# Side-chain changes in a minibinder against a plant autophagy-related protein

The target is an autophagy-related protein from Pentapetalae.

Target sequence: MGKSTAFKDTFTFEERCQESQDIIARYPDRLPVVVERYTKTDLPEMEKKKYLVPRDMSIGQFIHILSSRLHLSPGKALFIFVQNTLPQTSSLIESVYESFKDEDGFLYMCYSSEKTFGNMNGLSASC

Starting binder sequence: SEEREAALAMIGEMPSEFYSEEEKQAILKRAKEEGAELMALVEEYRRKKEAGEMSEKERMGLLSRIDEAMLALLEKAQQ

This is the structural model for those sequences.
Amino acid sequence: MGKSTAFKDTFTFEERCQESQDIIARYPDRLPVVVERYTKTDLPEMEKKKYLVPRDMSIGQFIHILSSRLHLSPGKALFIFVQNTLPQTSSLIESVYESFKDEDGFLYMCYSSEKTFGNMNGLSASC
Amino acid sequence: SEEREAALAMIGEMPSEFYSEEEKQAILKRAKEEGAELMALVEEYRRKKEAGEMSEKERMGLLSRIDEAMLALLEKAQQ
């Protein structure tokens, strides 16, 4: 498994701010989300990291879509972390976005096969 | 052509999770008729991926442009 470059390391802060502003202005029913793999998970890397997610999609619906893109076997766990917390699956993407969006205007998420990512106080949410 | 048909197949697979089946079919129909930009982007992505010639920044940029081109075709279909 090769190393992948984080989205924030690939684009400057100014580039990310401009991109998120453009997305929101152009596509008002969608929100810019970056999804990255937790470095210590056994889950595969996804090719696509940046998603234009419908505002009214639930976290649970989003998890289902990501599981499909990762080709996970039935019963394989997939957890989505936002700033070291597990959002409720009933929460809408827009609610999570407003609560946790980065200063650059993107919502950053991390995926893992294990729940312990967000339960370890003081550990970095290194994606 | 075979390259064009492969690109259309890729379009049908890549964005499907965030588009309804109706939206996906509208994108595919319009891509065949007036989606030259979308087709060129998908063909470039496929070619560079197969050759192993993409940096991470190029890959993210091409996928982003493909996504936006698909949304633009949907907007035209709704007008």

Every structure and outcome described here is a computed prediction, and none is an experimental measurement.

## Step 1: K57→E

K57→E gives weaker computed binding than the starting design, which is the first baseline. In the binder's fourth helix, K57 rests against target T10 and F11 and forms a salt bridge with target E15. Glutamate would turn that attraction into repulsion, a plausible cause of the loss, although the variant has no reliable pose to confirm it.

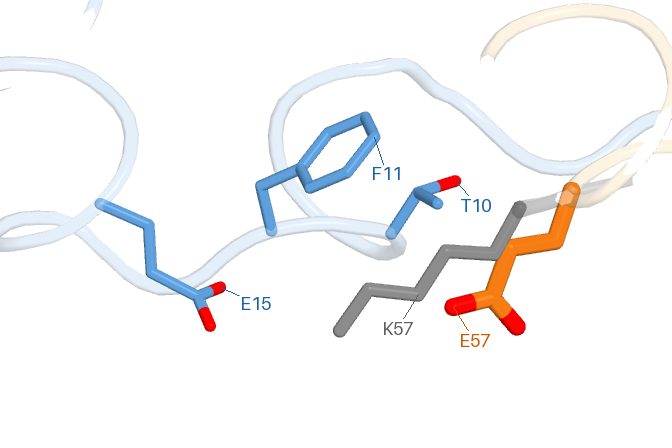
K57→E beside target T10, F11 and E15, with the old side chain in gray, the new one in orange and target residues in blue. Each close-up shows one of several predicted models, with close polar atoms joined by dashes; the text follows the consensus of the predictions, so the two can differ.

## Step 2: E17→A, L71→F and E75→K

The variant with E17→A, L71→F and E75→K is modelled as a much weaker binder. In the baseline, E17 of the first helix touches target I65. In the fourth helix, L71 lies against target Y27 and R30, and E75 pairs with target R26. Lysine would confront that arginine with a like charge, but with three changes and an uncertain pose, no single cause can be assigned.

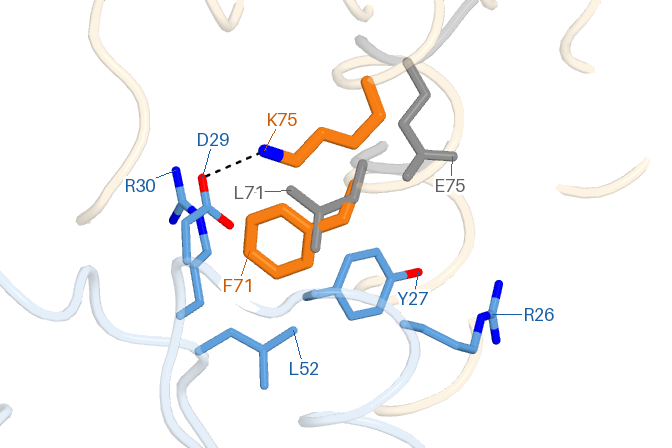
L71→F and E75→K near target R26, Y27, R30 and L52.

## Step 3: M14→D, Y45→H and E68→S

Together, M14→D, Y45→H and E68→S make predicted binding weaker. Binder M14 only grazes target R69, while Y45, in the third helix, hydrogen-bonds to target E47. Binder E68 contacts target Y27 through packing and a backbone hydrogen bond, but lies close to the like charge of target E19. Serine would relieve that repulsion while giving up packing, and histidine may not reach E47. The variant cannot be placed well enough to test either idea.

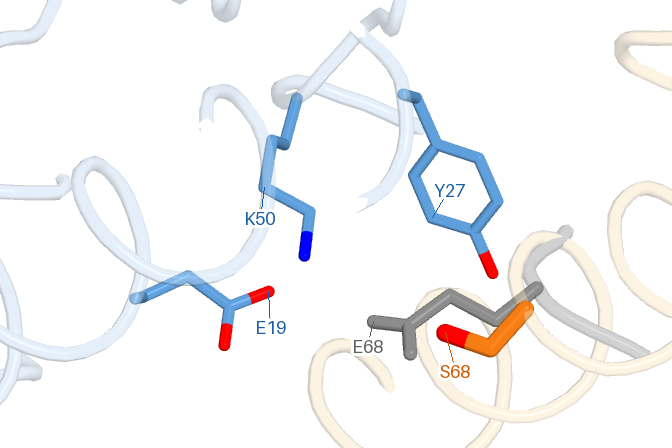
E68→S among target E19, Y27 and K50.

## Step 4: K57→A, L63→T and E75→D

For K57→A, L63→T and E75→D, the prediction is a setback. All three shorten side chains on the fourth helix. Alanine cannot pair with target E15, threonine offers less hydrophobic surface to target K48, and aspartate has less reach toward target R26. These losses are inferred, since no dependable complex emerges.

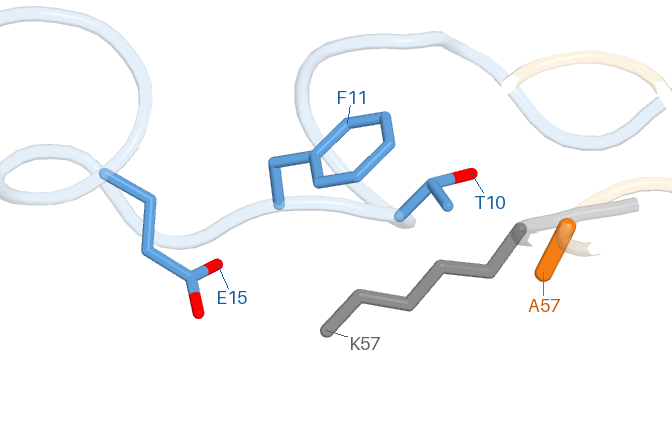
K57→A beside target T10, F11 and E15.

## Step 5: M60→Q, D67→Y and L71→F

Computed binding is far weaker with M60→Q, D67→Y and L71→F. Binder M60 nestles among target F7, T10, F11 and K49, and binder D67 forms a salt bridge with target K48. Tyrosine removes that charge, and phenylalanine again adds bulk beside target Y27. The pose is unresolved, leaving each change's share unknown.

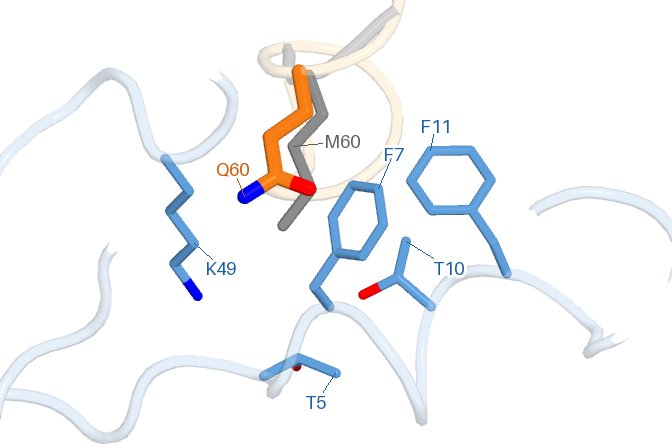
M60→Q laid onto the earlier design's pose, near target F7, T10, F11 and K49.

## Step 6: K57→R, L63→G and D67→S

Modelled with the target, the K57→R, L63→G and D67→S variant appears to bind far more weakly. Arginine preserves the charge facing target E15, but the other changes remove both side chains that engage target K48, and glycine can destabilize a helix. This may explain the decline, though no trustworthy pose supports it. The starting design remains the baseline.

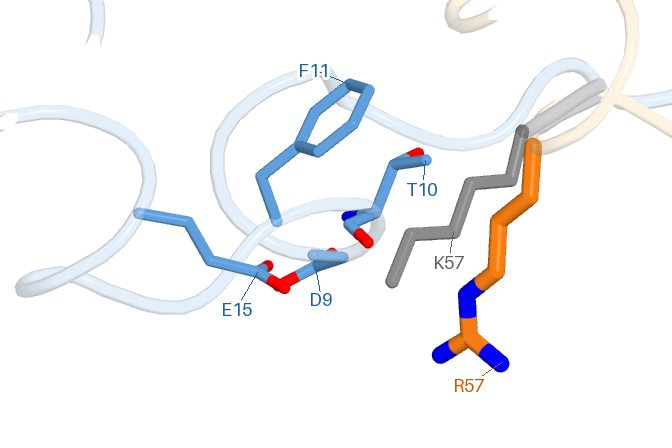
K57→R laid onto the earlier design's pose, near target T10, F11 and E15.

## Step 7: M60→E

M60→E makes predicted binding much stronger. Glutamate keeps methionine's packing against target F7, F11 and K49, gives up T10, and adds hydrogen bonds to the backbone of target K49 and K50. The site therefore seems to suit a side chain whose carbon stem lies against the rings while its carboxylate accepts bonds from backbone amides.

Elsewhere, binder Y19 and E23 gain contacts with target R30, and binder E68 loses its hydrogen bond to target Y27. This variant becomes the baseline.

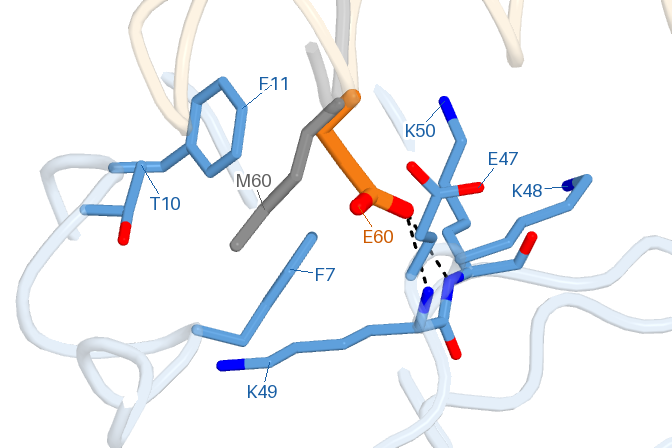
M60→E among target F7, F11, K49 and K50.

## Step 8: Y19→F

In prediction, Y19→F is a roughly neutral change. Without its hydroxyl, this binder loop residue only brushes target R30. Binder E23 loses its salt bridge to that arginine, and binder K49 and S64 each lose a contact, while binder E17 gains contacts with target Y51 and L52. These shifts may offset one another, and the baseline keeps Y19.

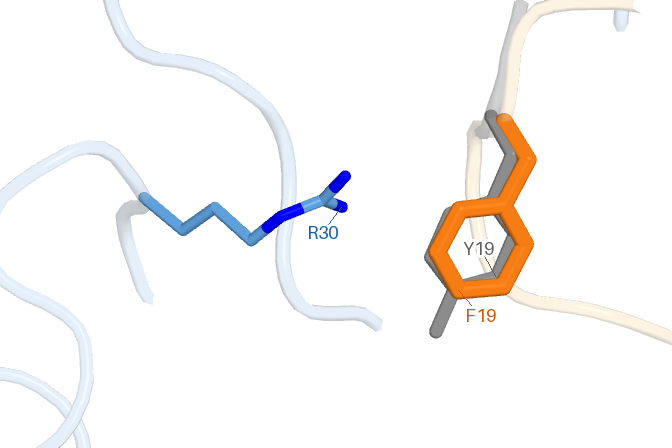
Y19→F beside target R30.

## Step 9: E17→R

The computed result of E17→R is much weaker binding. In the current baseline, E17 lies against target K48 and forms a salt bridge with target R69. Arginine keeps only a glancing contact with R69, and binder S64 loses its hydrogen bond to target E19. A positive charge probably fits poorly between these basic target residues.

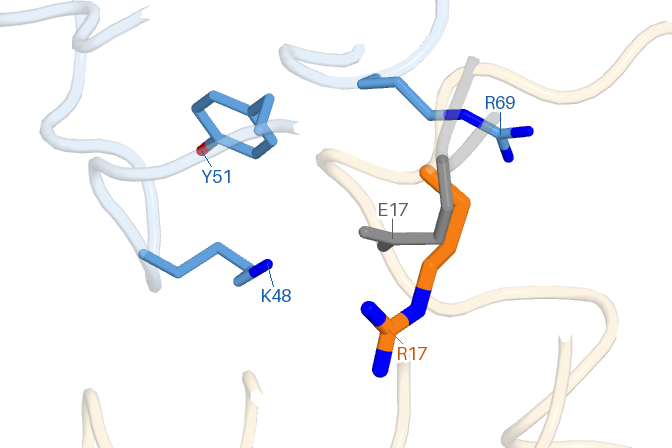
E17→R near target K48, Y51 and R69.

## Step 10: E17→D and Y19→W

The E17→D and Y19→W variant is modelled as a far weaker binder. Aspartate retains the charge but makes no lasting target contact, perhaps because it is too short. Tryptophan scarcely meets target R30 despite its size, and the salt bridge from binder E23 to R30 disappears. Either change could be responsible.

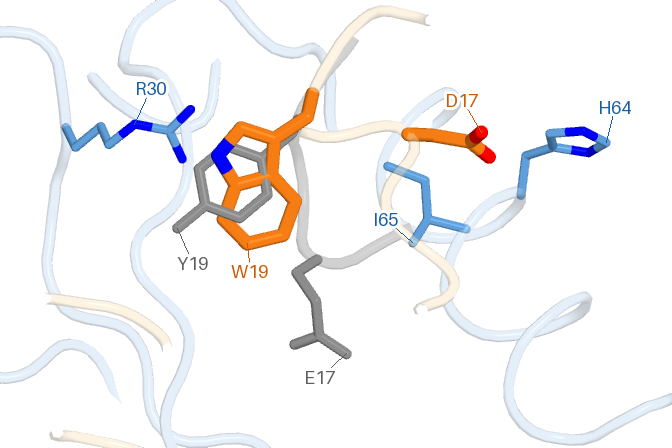
E17→D and Y19→W near target R30, H64 and I65, with the old binder laid onto the new pose.

## Step 11: K49→E and S64→A

K49→E with S64→A makes predicted binding much weaker. The binder's K49, in the third helix, pairs with target E47, which glutamate would repel. Alanine also lacks the hydroxyl through which binder S64 bonds to target E19 and K50. Both explanations are tentative because the variant's placement is uncertain.

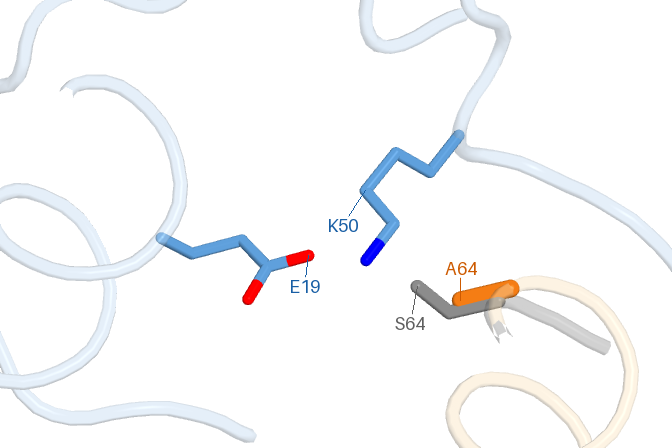
S64→A beside target E19 and K50.

## Step 12: R30→M, G61→R and L71→E

Taken together, R30→M, G61→R and L71→E are a predicted improvement. Binder position 30, in the second helix, has no consistent target contact before or after. Where glycine contributed none either, R61 now lies on target F11 and pairs with target E15. E71 keeps leucine's packing on target Y27 and R30, reaches target L52, and adds a salt bridge to R30.

Binder E68 loses its packing on target Y27. The two new charge pairs plausibly outweigh this, though neither is tested alone. All three changes enter the baseline.

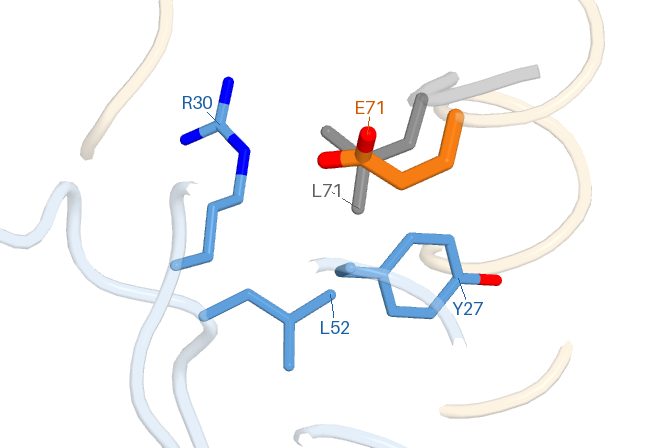
L71→E among target Y27, R30 and L52.

## Step 13: R61→Q and E71→D

Binding is computed to be far weaker with R61→Q and E71→D. Glutamine still touches target F11 but loses the salt bridge to target E15. Aspartate keeps the bridge to target R30 and the contact with Y27, but no longer packs against R30 or L52. Binder E60 and E68 gain contacts, while binder K49 loses one. The missing charge at 61 is a reasonable suspect, but it is not isolated.

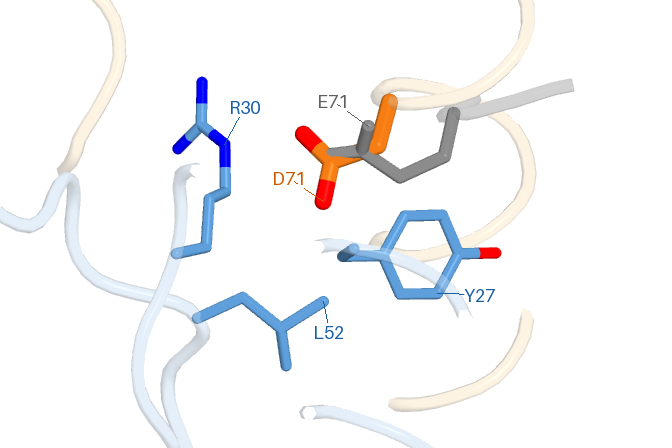
E71→D among target Y27, R30 and L52.

## Step 14: E17→K and E56→R

In the model, the variant carrying E17→K and E56→R seems a much weaker binder. Binder E17 only grazes target I65 in this baseline, while E56, in the fourth helix, lies against target S4 and T5 and hydrogen-bonds to T5 and its backbone. Arginine cannot accept hydrogen bonds as a carboxylate does, and lysine at 17 could meet the repulsion inferred in step 9. No reliable pose distinguishes these possibilities.

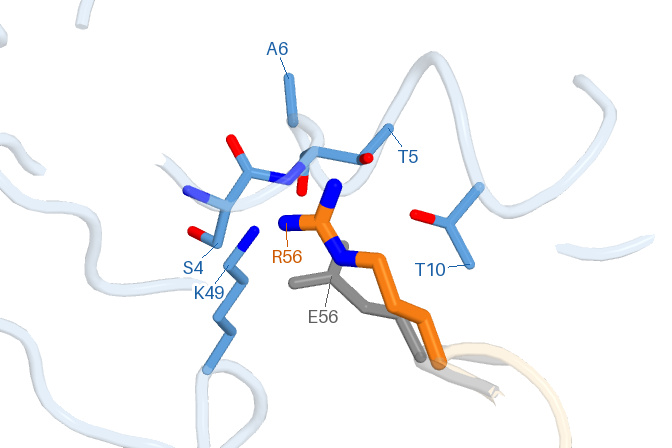
E56→R laid onto the earlier design's pose, near target S4, T5 and K49.

## Step 15: E17→Q, R61→G and E71→F

E17→Q, R61→G and E71→F together weaken predicted binding. Glutamine gains hydrogen bonds with target R30 and L52, but glycine gives up target F11 and E15. Phenylalanine preserves the packing on target Y27, R30 and L52 without the salt bridge. Binder Y19 and S64 also lose contacts. The decline is consistent with the two charge pairs from step 12 being useful.

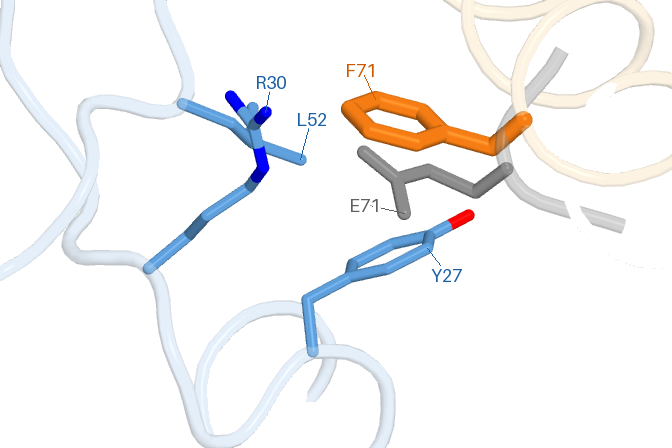
E71→F among target Y27, R30 and L52.

## Step 16: P15→S and E68→K

The prediction for P15→S with E68→K is a large improvement. Serine loses the contact that proline, in the first helix, made with target R69. At position 68, lysine replaces the repulsion from target E19 with salt bridges to both E19 and D22, and it lies against target Y27. Binder D67 also gains a contact with target L52. Matching this acidic patch is the likelier explanation, although removing proline may affect the helix too. Both changes join the baseline.

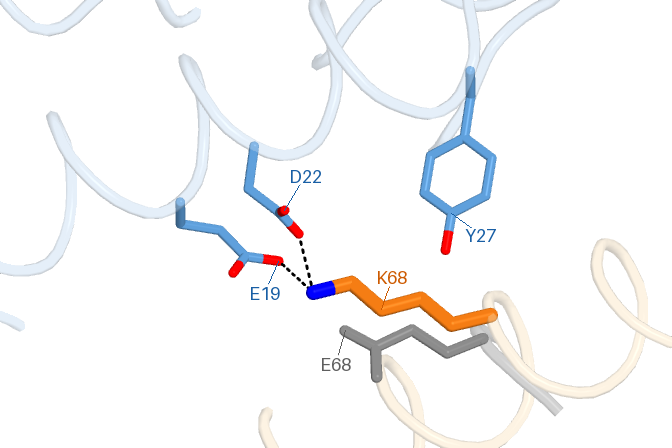
E68→K beside target E19, D22 and Y27.

## Step 17: E60→P

E60→P yields much weaker computed binding. Proline cannot reproduce glutamate's hydrogen bonds to the backbone of target K49 and K50, and it may distort the fourth helix beside target F11. Both effects are inferred, as the model finds no convincing placement.

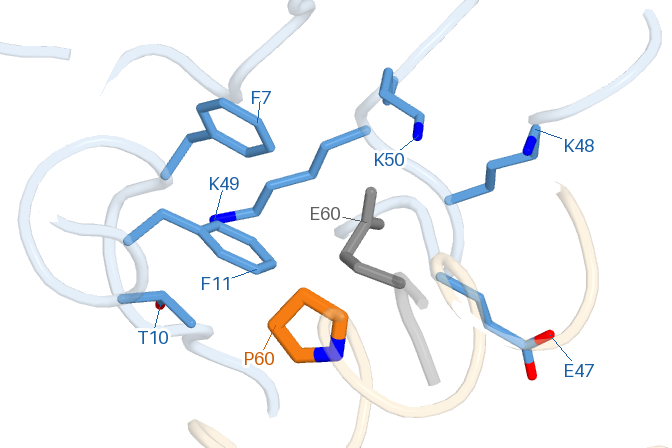
E60→P near target F11, K49 and K50.

## Step 18: S64→G and E71→D

The S64→G and E71→D variant is modelled as binding about as well as the baseline. Glycine loses the hydrogen bonds to target E19 and K50, and binder F18 loses contact with target V53. Aspartate keeps the salt bridge to target R30 and packs on both Y27 and R30.

This tolerance points toward K49→E in step 11 and R61→Q in step 13 as the costlier changes, although those baselines differ. Neither of the present changes is retained.

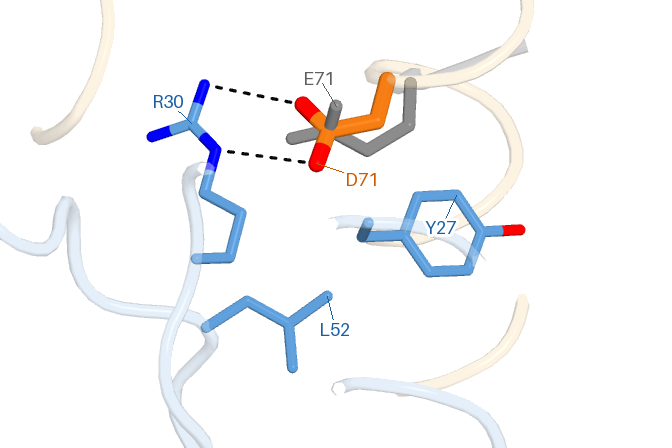
E71→D among target Y27, R30 and L52.

## The final design

The best design is that of step 16, which carries P15→S, R30→M, M60→E, G61→R, E68→K and L71→E. Its interface is confidently modelled, and its predicted binding is far stronger than that of the starting design.

Final sequence: SEEREAALAMIGEMSSEFYSEEEKQAILKMAKEEGAELMALVEEYRRKKEAGEMSEKERERLLSRIDKAMEALLEKAQQ

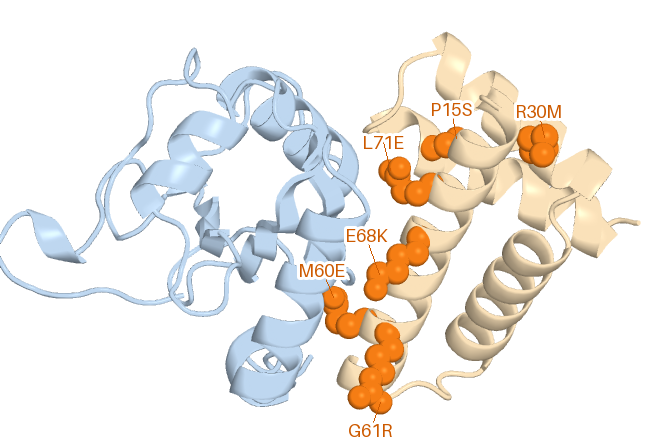
The final complex, with the target in pale blue, the binder in pale orange and side chains that differ from the start as orange spheres.

## What the target asks of a binder

The predictions favor a fourth helix whose charges complement the target along its length. The clearest single gain is glutamate at binder position 60, which packs on target F11 and bonds to the backbone of target K49 and K50. Mostly on evidence from combined changes, they also favor long basic side chains at 57 and 61 facing target E15, lysine at 68 facing target E19 and D22, and an acid at 71 facing target R30.

The favored design retains binder E56 at target T5, L63 and D67 at target K48, and E75 at target R26. Outside this helix, binder Y45 and K49 engage target E47, and binder E17 pairs with target R69. Binder F18 sits among target Y51, V53, P54, M57, F62 and I65, an apparent hydrophobic anchor that is never varied.

Phenylalanine at 19 appears tolerated, as does glycine at 64 together with aspartate at 71. The predictions argue against proline at 60, an acid at 57 and a base at 17, and more tentatively against shortening the side chains that engage target K48 or giving up the charge pairs at 49, 61 and 71.